Mutating a nanobody against Holdemania aspartate kinase

The target was aspartate kinase from Holdemania: MEICVIKFGGTSLKEEAARNRAVRLIRRLIPEMKVIAVVSAMGRYPDPYATDTLMSLAKYLTPQQRDRLVSAGEMISTLVINSLCRQNGILSDTLSTQELGIITNDHYGEAEVLTVTTGKLLEKLDHCDCLIVPGYQGITLDHEITTLGRGGSDYTAMLLAQALGLEDVYILTDVSGIYEADPKQNPDARHWDEIDYDQMLKMIDAGARVMQRQSILFAREHQLRVWVGSSLQVGKGTWIQSCEDSER

The binder began as this nanobody, numbered sequentially along its chain: EVQLVESGGGLVQPGRSLTLSCAASGFTFSSSGLTWYRQAPGKQRELVAFISSAKIYYADSVKGRFTISRDNAKNSIYLQMNSLRPEDTALYYCAAFIEEIGGTSLSKLYWGQGTQVTVSS

This is the structural model for those sequences.
Amino acid sequence: MEICVIKFGGTSLKEEAARNRAVRLIRRLIPEMKVIAVVSAMGRYPDPYATDTLMSLAKYLTPQQRDRLVSAGEMISTLVINSLCRQNGILSDTLSTQELGIITNDHYGEAEVLTVTTGKLLEKLDHCDCLIVPGYQGITLDHEITTLGRGGSDYTAMLLAQALGLEDVYILTDVSGIYEADPKQNPDARHWDEIDYDQMLKMIDAGARVMQRQSILFAREHQLRVWVGSSLQVGKGTWIQSCEDSER
Amino acid sequence: EVQLVESGGGLVQPGRSLTLSCAASGFTFSSSGLTWYRQAPGKQRELVAFISSAKIYYADSVKGRFTISRDNAKNSIYLQMNSLRPEDTALYYCAAFIEEIGGTSLSKLYWGQGTQVTVSS
């Protein structure tokens, strides 16, 4: 059975309609694939379960305690999406942070990944069609929860795809891929159907905010093809990959 | 039974070098994550270095001075410690991160007993 890793961003999970669209996408894939759904905390500040909203609830925590607090957002999202999957007849299950296998150092808030283990993930995936996993986080060698910093859920999806030996990873967000300028501010902005890793890094260095530099560096290092598209608008997206023609 | 035995600790002067060794048995060595930790008096245990087939990592406090290596044929890991400082004084532990597949067990660290390193003039 072929495996697909898909990351759902916070805006892709914010409202019931958005969550239902995510579940319908998963359902369409299942006859042919097993799905690993990497989920972010629902919404953005001040939405009740967003990462920054959770962080605002308690200001006098150690970095370790803060990571524990903010990681709860993804845990909530995994359970909410799992409940919807089951309501829609999908044989689904979840992983806890401890089961996820993303092992980090103890730099809370900006943890560095040491290794990724897949044994528990694969064991659970043998018994379901969709496995819903928390993004943004890992665990130290001593089982303390860490977070991976900005863009951590995209990075989570890439880490899992690479550790499983997959060629592709799918990132769903609130935009239909990569544009040369913000399409809401510039409707004539060019959409990229395909962009090379180095060109994507240049855009990030010039201020583009679609993806974090760390994630693109990782994808380039491992030649992981990254699809970026919208959960809100069907069909259009961008492949980030090596391009045969490097003339730009 | 997983066993990890450290050796090579001792008393050294600042600026000098020391090599720690750890002999391992009872698990699949080549596929495991292998570590050195240290614990100074009154402080929490900290990760010093990590090595796997895919990655080598060093804590910022030792980067550029310490080198982790392994010998799969001898089931041994090493920590070469150069330019030692008094703040490197600690009990140094070898540990193996072993993935538990199947059942309800989670992956965990297995620890050696430690070897003392003391850096003083």
């Amino acid at each position: 059975m072929e495996i697909c890793v898909i990351k759902f961003g916070g805006t892709s999970l914010k409202e019931e309609a958005a969550r239902n669209r995510a579940v319908r996408l998963i359902r369409r894939l299942i006859p042919e694939m097993k799905v690993i759904a990497v989920v972010s905390a629902m919404g953005r500040y001040p939405d009740p379960y967003a990462t920054d909203t959770l962080m605002s609830l308690a200001k006098y925590l150690t970095p370790q305690q803060r990571d524990r607090l903010v990681s709860a957002g993804e845990m909530i999202s995994t359970l909410v999406i799992n409940s919807l999957c089951r309501q829609n007849g999908i044989l689904s299950d979840t992983l806890s942070t401890q089961e996820l296998g993303i092992i980090t150092n103890d730099h809370y808030g900006e943890a560095e990944v040491l290794t990724v283990t897949t044994g528990k993930l694969l064991e659970k995936l043998d018994h379901c069609d969709c496995l819903i996993v928390p993004g943004y986080q890992g665990i130290t060698l001593d089982h303390e929860i860490t977070t991976l910093g900005r863009g951590g859920s995209d990075y989570t999806a890439m880490l899992l795809a690479q550790a499983l030996g997959l060629e592709d990873v799918y990132i769903l967000t609130d935009v239909s891929g990569i544009y040369e300028a913000d399409p809401k501010q510039n409707p004539d902005a060019r959409h990229w159907d395909e962009i090379d890793y180095d060109q994507m890094l240049k855009m990030i260095d010039a201020g583009a905010r679609v993806m974090q530099r760390q994630s693109i560096l990782f994808a380039r290092e491992h030649q992981l093809r990254v699809w970026v598209g919208s959960s809100l608008q069907v069909g259009k997206g961008t492949w980030i990959q090596s391009c045969e023609d490097s003339e730009r | 039974e997983v066993q990890l035995v450290e050796s090579g600790g001792g008393l050294v002067q600042p600026g000098r070098s020391l090599t720690l060794s750890c002999a391992a048995s009872g698990f699949t060595f080549s596929s495991s994550g292998l570590t050195w930790y240290r614990q100074a008096p009154g402080k929490q245990r900290e990760l010093v270095a990590f090595i796997s087939s895919a990655k080598i990592y060093y804590a910022d406090s030792v980067k550029g001075r310490f080198t982790i290596s392994r010998d799969n044929a001898k089931n041994s890991i090493y920590l070469q410690m150069n330019s030692l400082r008094p703040e490197d004084t600690a009990l140094y532990y070898c540990a193996a991160f072993i993935e538990e597949i199947g059942g309800t067990s989670l992956s965990k660290l297995y620890w050696g007993q430690g070897t003392q390193v003391t850096v003083s003039s």

All structures and binding outcomes here were predicted by a model rather than measured.

The first variant combined Tyr57→Trp in CDR2 with Leu109→Trp in CDR3, and predicted binding was far weaker. Tyr57 had hydrogen-bonded to the target's Asn105 and rested against its Glu112 and Leu114, while Leu109 had met target Leu141. The model could not place the mutated binder reliably. Tryptophan may have been too bulky at either site.

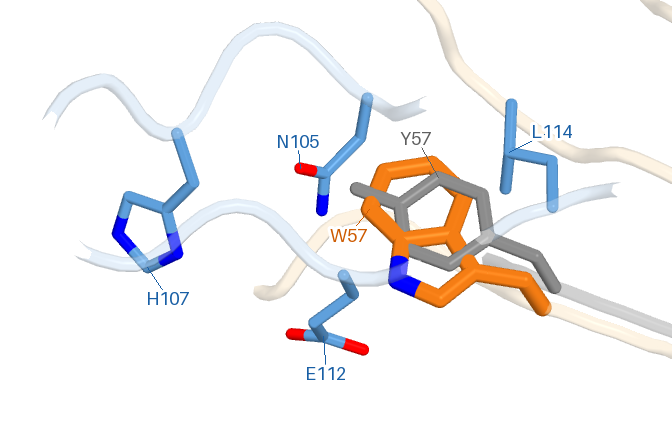
Tyr57→Trp is shown near target Asn105, Glu112 and Leu114, with the old side chain gray, the new one orange and target residues blue. These views use one predicted model apiece and draw its polar contacts as dashes; the text follows the consensus of the predictions, so the two can differ.

Gly33→Pro, in CDR1, was superior to the starting design by the score. Glycine had made no lasting contact, and proline only grazed target Thr115, so the gain may have come from stiffening the loop. This variant became the current lead.

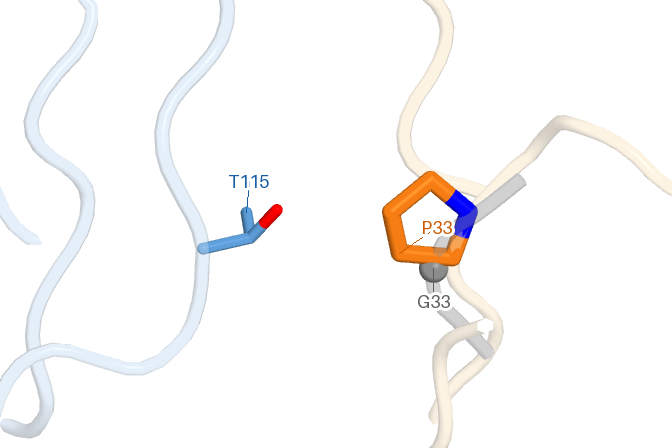
Gly33→Pro is shown beside target Thr115.

Next came Glu99→Lys in CDR3, which the model found far less likely to bind. The glutamate had leaned on target Thr117 and hydrogen-bonded to the backbone of target Gly119. With lysine, no dependable complex emerged, perhaps because its positively charged amine cannot accept a hydrogen bond as a carboxylate does.

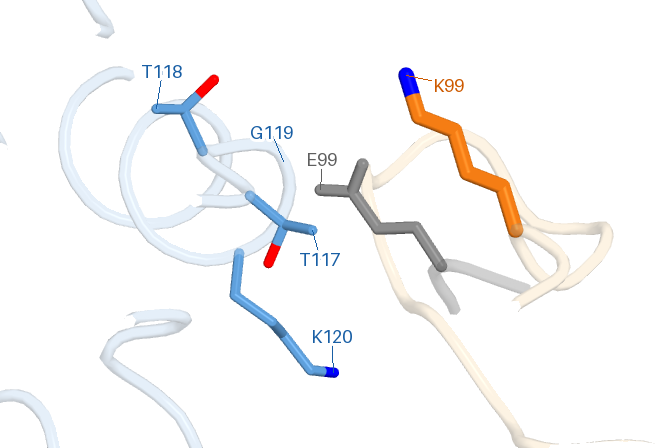
Glu99→Lys is laid onto the earlier design's pose, near target Thr117 and Gly119.

Two CDR3 mutations, Ser105→Tyr and Lys108→Tyr, were together predicted to be very damaging. Position 105 traded a backbone hydrogen bond to target Lys120 for contact with target Gly119 and Glu123, and binder Leu106 left target Gln98. Position 108 only skimmed target His143 before and after. Neither mutation could be blamed alone.

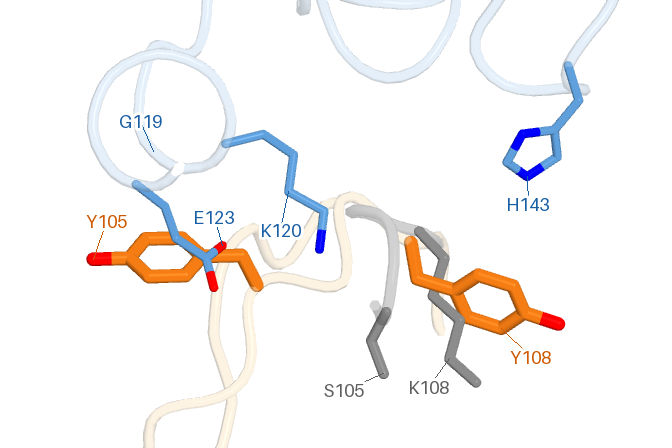
Ser105→Tyr and Lys108→Tyr appear near target Gly119, Lys120, Glu123 and His143, with the old binder laid onto the new pose.

When Ser105→Tyr was paired with Ser107→Pro, predicted binding was stronger. Tyr105 lay across target Gly119, Lys120 and Glu123, and position 107 kept its backbone hydrogen bond to target His143. Binder Leu106 again left target Gln98, so that loss hardly explained the previous result. Proline may have shaped the loop to seat the tyrosine, though their contributions were not separated. Both joined Pro33 in the current lead.

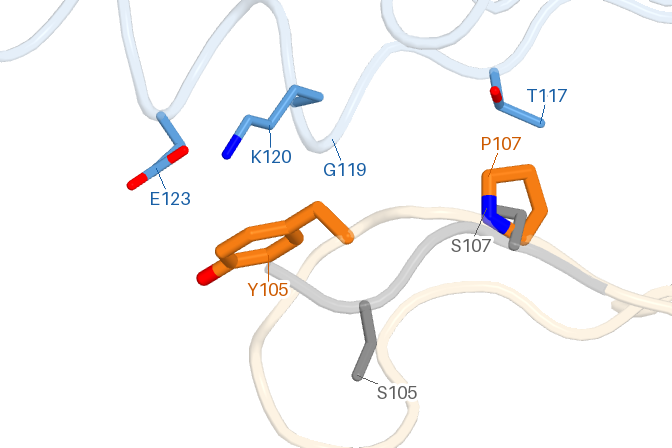
Ser105→Tyr and Ser107→Pro appear near target Thr117, Gly119, Lys120 and Glu123, with the old binder laid onto the new pose.

In CDR2, Ser52→Arg was far inferior by the score. Serine had no regular partner, whereas arginine hydrogen-bonded to target Thr115. However, binder Lys55 lost its salt bridge to target Glu112, and binder Phe50 lost target Leu141. A long, positive side chain probably disturbed its neighbors at a cost greater than the new bond repaid.

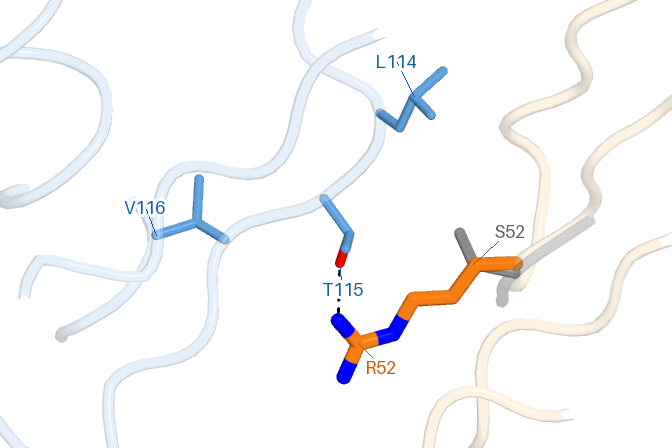
Ser52→Arg is shown with target Leu114, Thr115 and Val116.

The variant with Phe97→Leu, in CDR3, was predicted to bind more tightly. Phenylalanine had touched target Ile103 and Leu141, and leucine kept only Leu141, where binder Tyr37 replaced Phe50 as a partner. Binder Tyr105 gained a hydrogen bond between its backbone and that of target Lys120, while Pro107 exchanged its bond to target His143 for contact with target Thr117. The smaller hydrophobic residue seemingly let the loop settle differently. Leu97 was carried forward in the current lead.

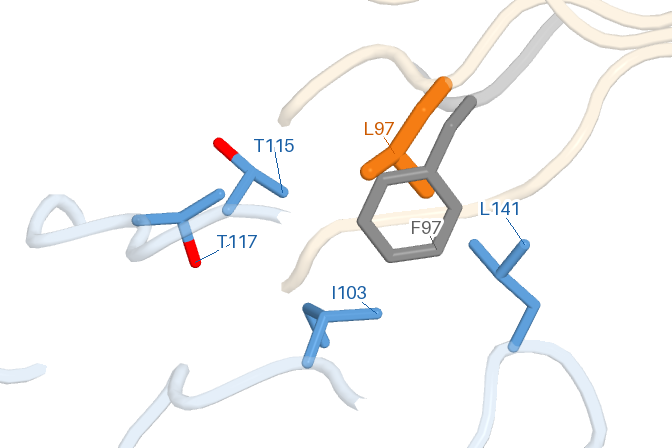
Phe97→Leu is shown among target Ile103, Thr117 and Leu141.

Thr104→Asp, also in CDR3, left predicted binding essentially unchanged. Both residues merely brushed target Lys120, and the added negative charge formed no salt bridge with it. The current lead kept threonine.

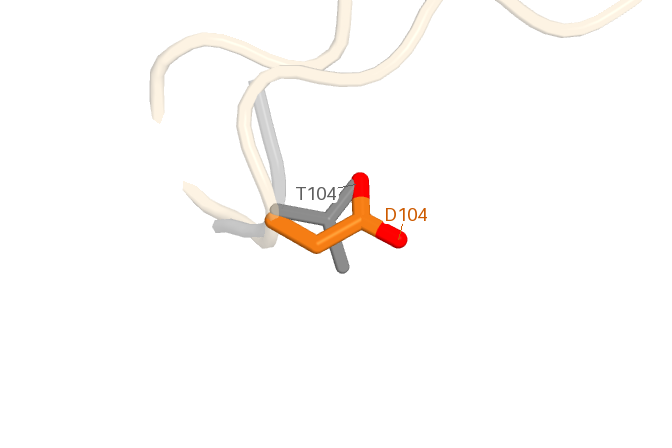
Thr104→Asp is shown with no target residue close enough to draw.

Further along that loop, Pro107→Ala was predicted to be tolerated. Alanine preserved the contact with target Thr117, although binder Tyr37 slipped off target Leu141. A small nonpolar residue apparently sufficed without proline's ring, but it offered no gain and was not adopted.

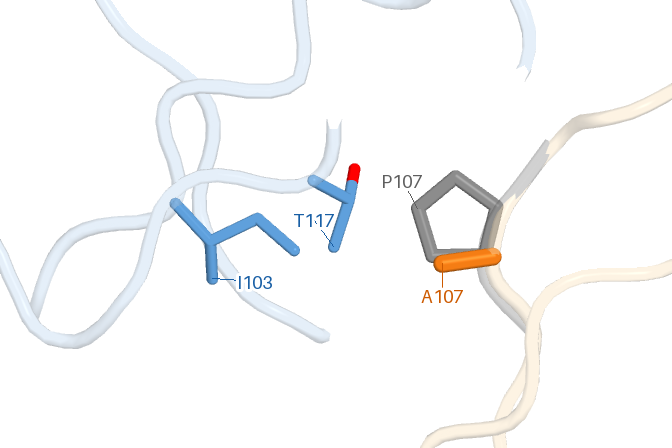
Pro107→Ala is shown beside target Ile103 and Thr117.

The CDR3 pair Gly103→Glu and Tyr105→Gly was predicted to bind more weakly. Position 103 had no stable contact either way. Tyr105 had covered target Gly119, Lys120 and Glu123, whereas glycine scarcely reached the last two and lost the backbone hydrogen bond. Removing the ring was the likelier cause, though neither mutation was tried alone.

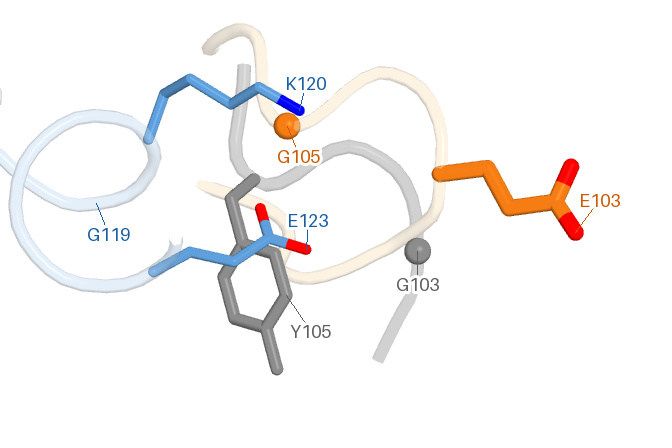
Tyr105→Gly and Gly103→Glu are shown with target Gly119, Lys120 and Glu123.

Leu106→Tyr, in CDR3, was inferior to the current lead by the score. Like leucine, tyrosine rested against the target's Glu99 and Lys120, and it added a hydrogen bond to that glutamate. The contacts did not explain the decline.

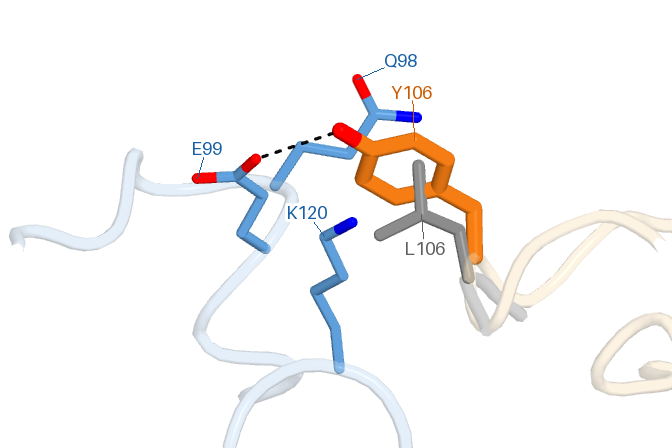
Leu106→Tyr is shown near target Gln98, Glu99 and Lys120.

Back in CDR2, Tyr57→Phe made the design less likely to bind, by the model. The ring still met target Asn105 and Leu114 but lost the hydrogen bond to Asn105 and the contact with target Glu112. Binder Lys55 also parted from target Val113. A large ring without a hydroxyl may have suited this partly polar patch poorly.

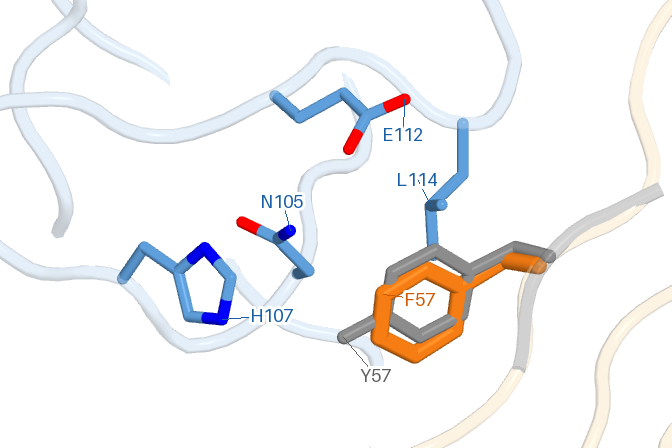
Tyr57→Phe is shown with target Asn105, Glu112 and Leu114.

Ala54→Thr, in the same loop, was about level with the current lead by the score. Neither residue engaged the target consistently, and alanine stayed.

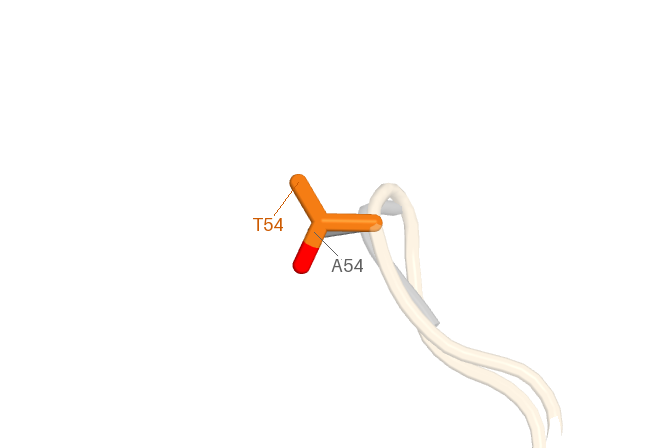
Ala54→Thr is shown with no target residue within drawing distance.

With Tyr57→Ser, predicted binding was about the same as for the current lead. Serine lost the hydrogen bond to target Asn105 and only lightly touched target Glu112 and Leu114, while binder Lys55 left target Val113 and Leu114. New contacts may have compensated: binder Asp60 hydrogen-bonded to target His107, and binder Pro107 reached target Ile103. The bond to Asn105 thus appeared replaceable, although the current lead retained tyrosine.

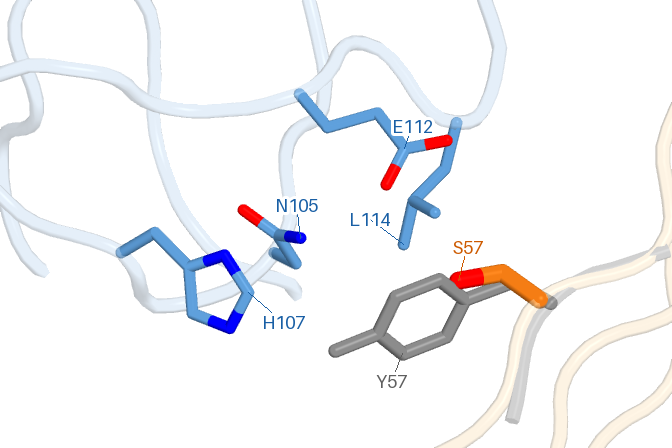
Tyr57→Ser is shown with target Asn105, His107, Glu112 and Leu114.

The model judged Ala54→Glu to be tolerated. Where alanine had lacked a partner, glutamate made only glancing contact with target Gln162, suggesting a position at the rim of the interface. The mutation was not kept.

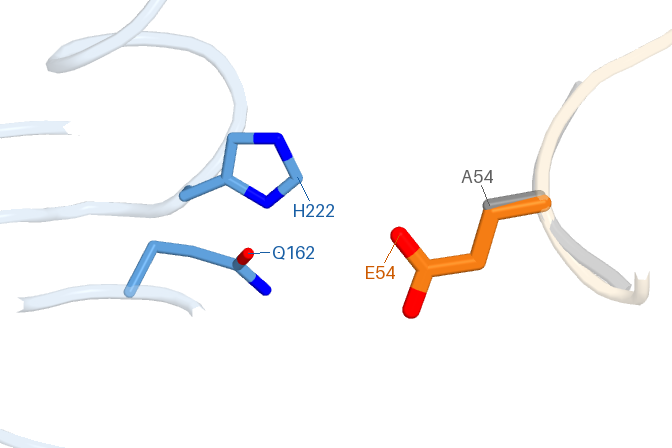
Ala54→Glu is shown near target Gln162 and His222.

Pro107→His, in CDR3, was predicted to be damaging. Proline had sat against target Thr117. Histidine instead met target Ile103, Ile139 and His143, hydrogen-bonding to His143 and the backbone of target Leu141. Binder Lys55 and Ile101 gained contacts too. But binder Tyr105 shifted to target Gln98, giving up target Gly119 and Lys120 and its backbone hydrogen bond. The larger residue probably pushed the loop out of a more favorable arrangement.

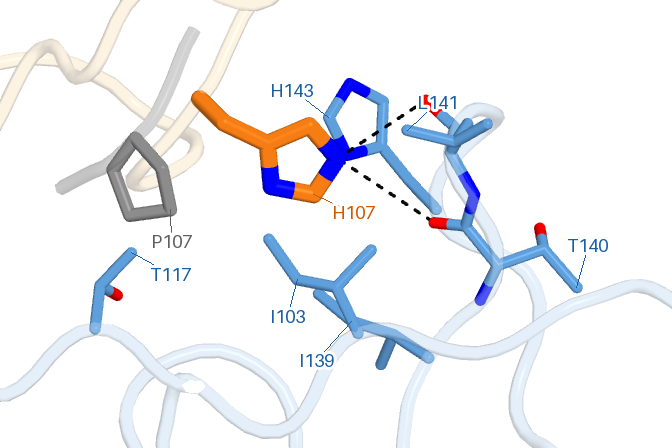
Pro107→His is shown among target Ile103, Thr117, Ile139, Leu141 and His143.

The best design overall carried Gly33→Pro, Phe97→Leu, Ser105→Tyr and Ser107→Pro. It was far superior to the start by the score, and its interface was modelled with confidence.

Its sequence was: EVQLVESGGGLVQPGRSLTLSCAASGFTFSSSPLTWYRQAPGKQRELVAFISSAKIYYADSVKGRFTISRDNAKNSIYLQMNSLRPEDTALYYCAALIEEIGGTYLPKLYWGQGTQVTVSS

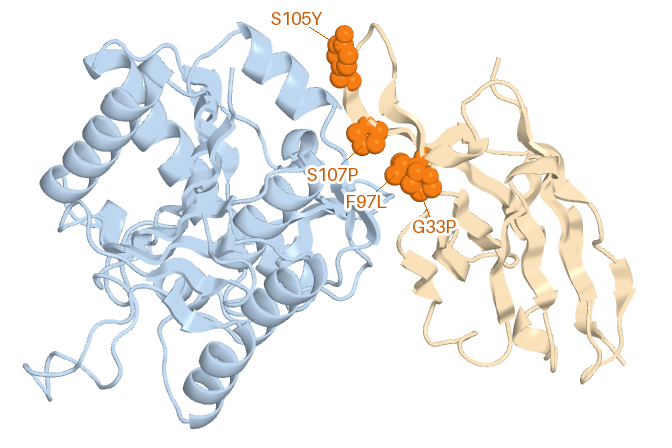
The final complex is shown with the target pale blue, the binder pale orange and the side chains that differ from the start as orange spheres.

Taken together, the predictions favored a binder that surrounded target Leu141 with hydrophobic side chains, here Tyr37, Leu47, Leu97 and Leu109, with leucine preferred to phenylalanine at 97. In CDR2, Phe50 covered target Leu114 and Thr115, Lys55 supplied a positive charge for target Glu112, and position 57 did better with tyrosine or serine than with phenylalanine. Proline was preferred to glycine at 33. In CDR3, the favored arrangement had glutamate at 99 bonding to the backbone of target Gly119, tyrosine at 105 across target Gly119, Lys120 and Glu123, leucine at 106, and a small residue at 107 against target Thr117. Binder positions 54 and 104 tolerated the substitutions tried.

The predictions disfavored lysine at 99, arginine at 52, tyrosine at 106 and histidine at 107, as well as paired tryptophans at 57 and 109 and paired tyrosines at 105 and 108. Several of these added hydrogen bonds, so a new contact was best weighed against whatever it displaced.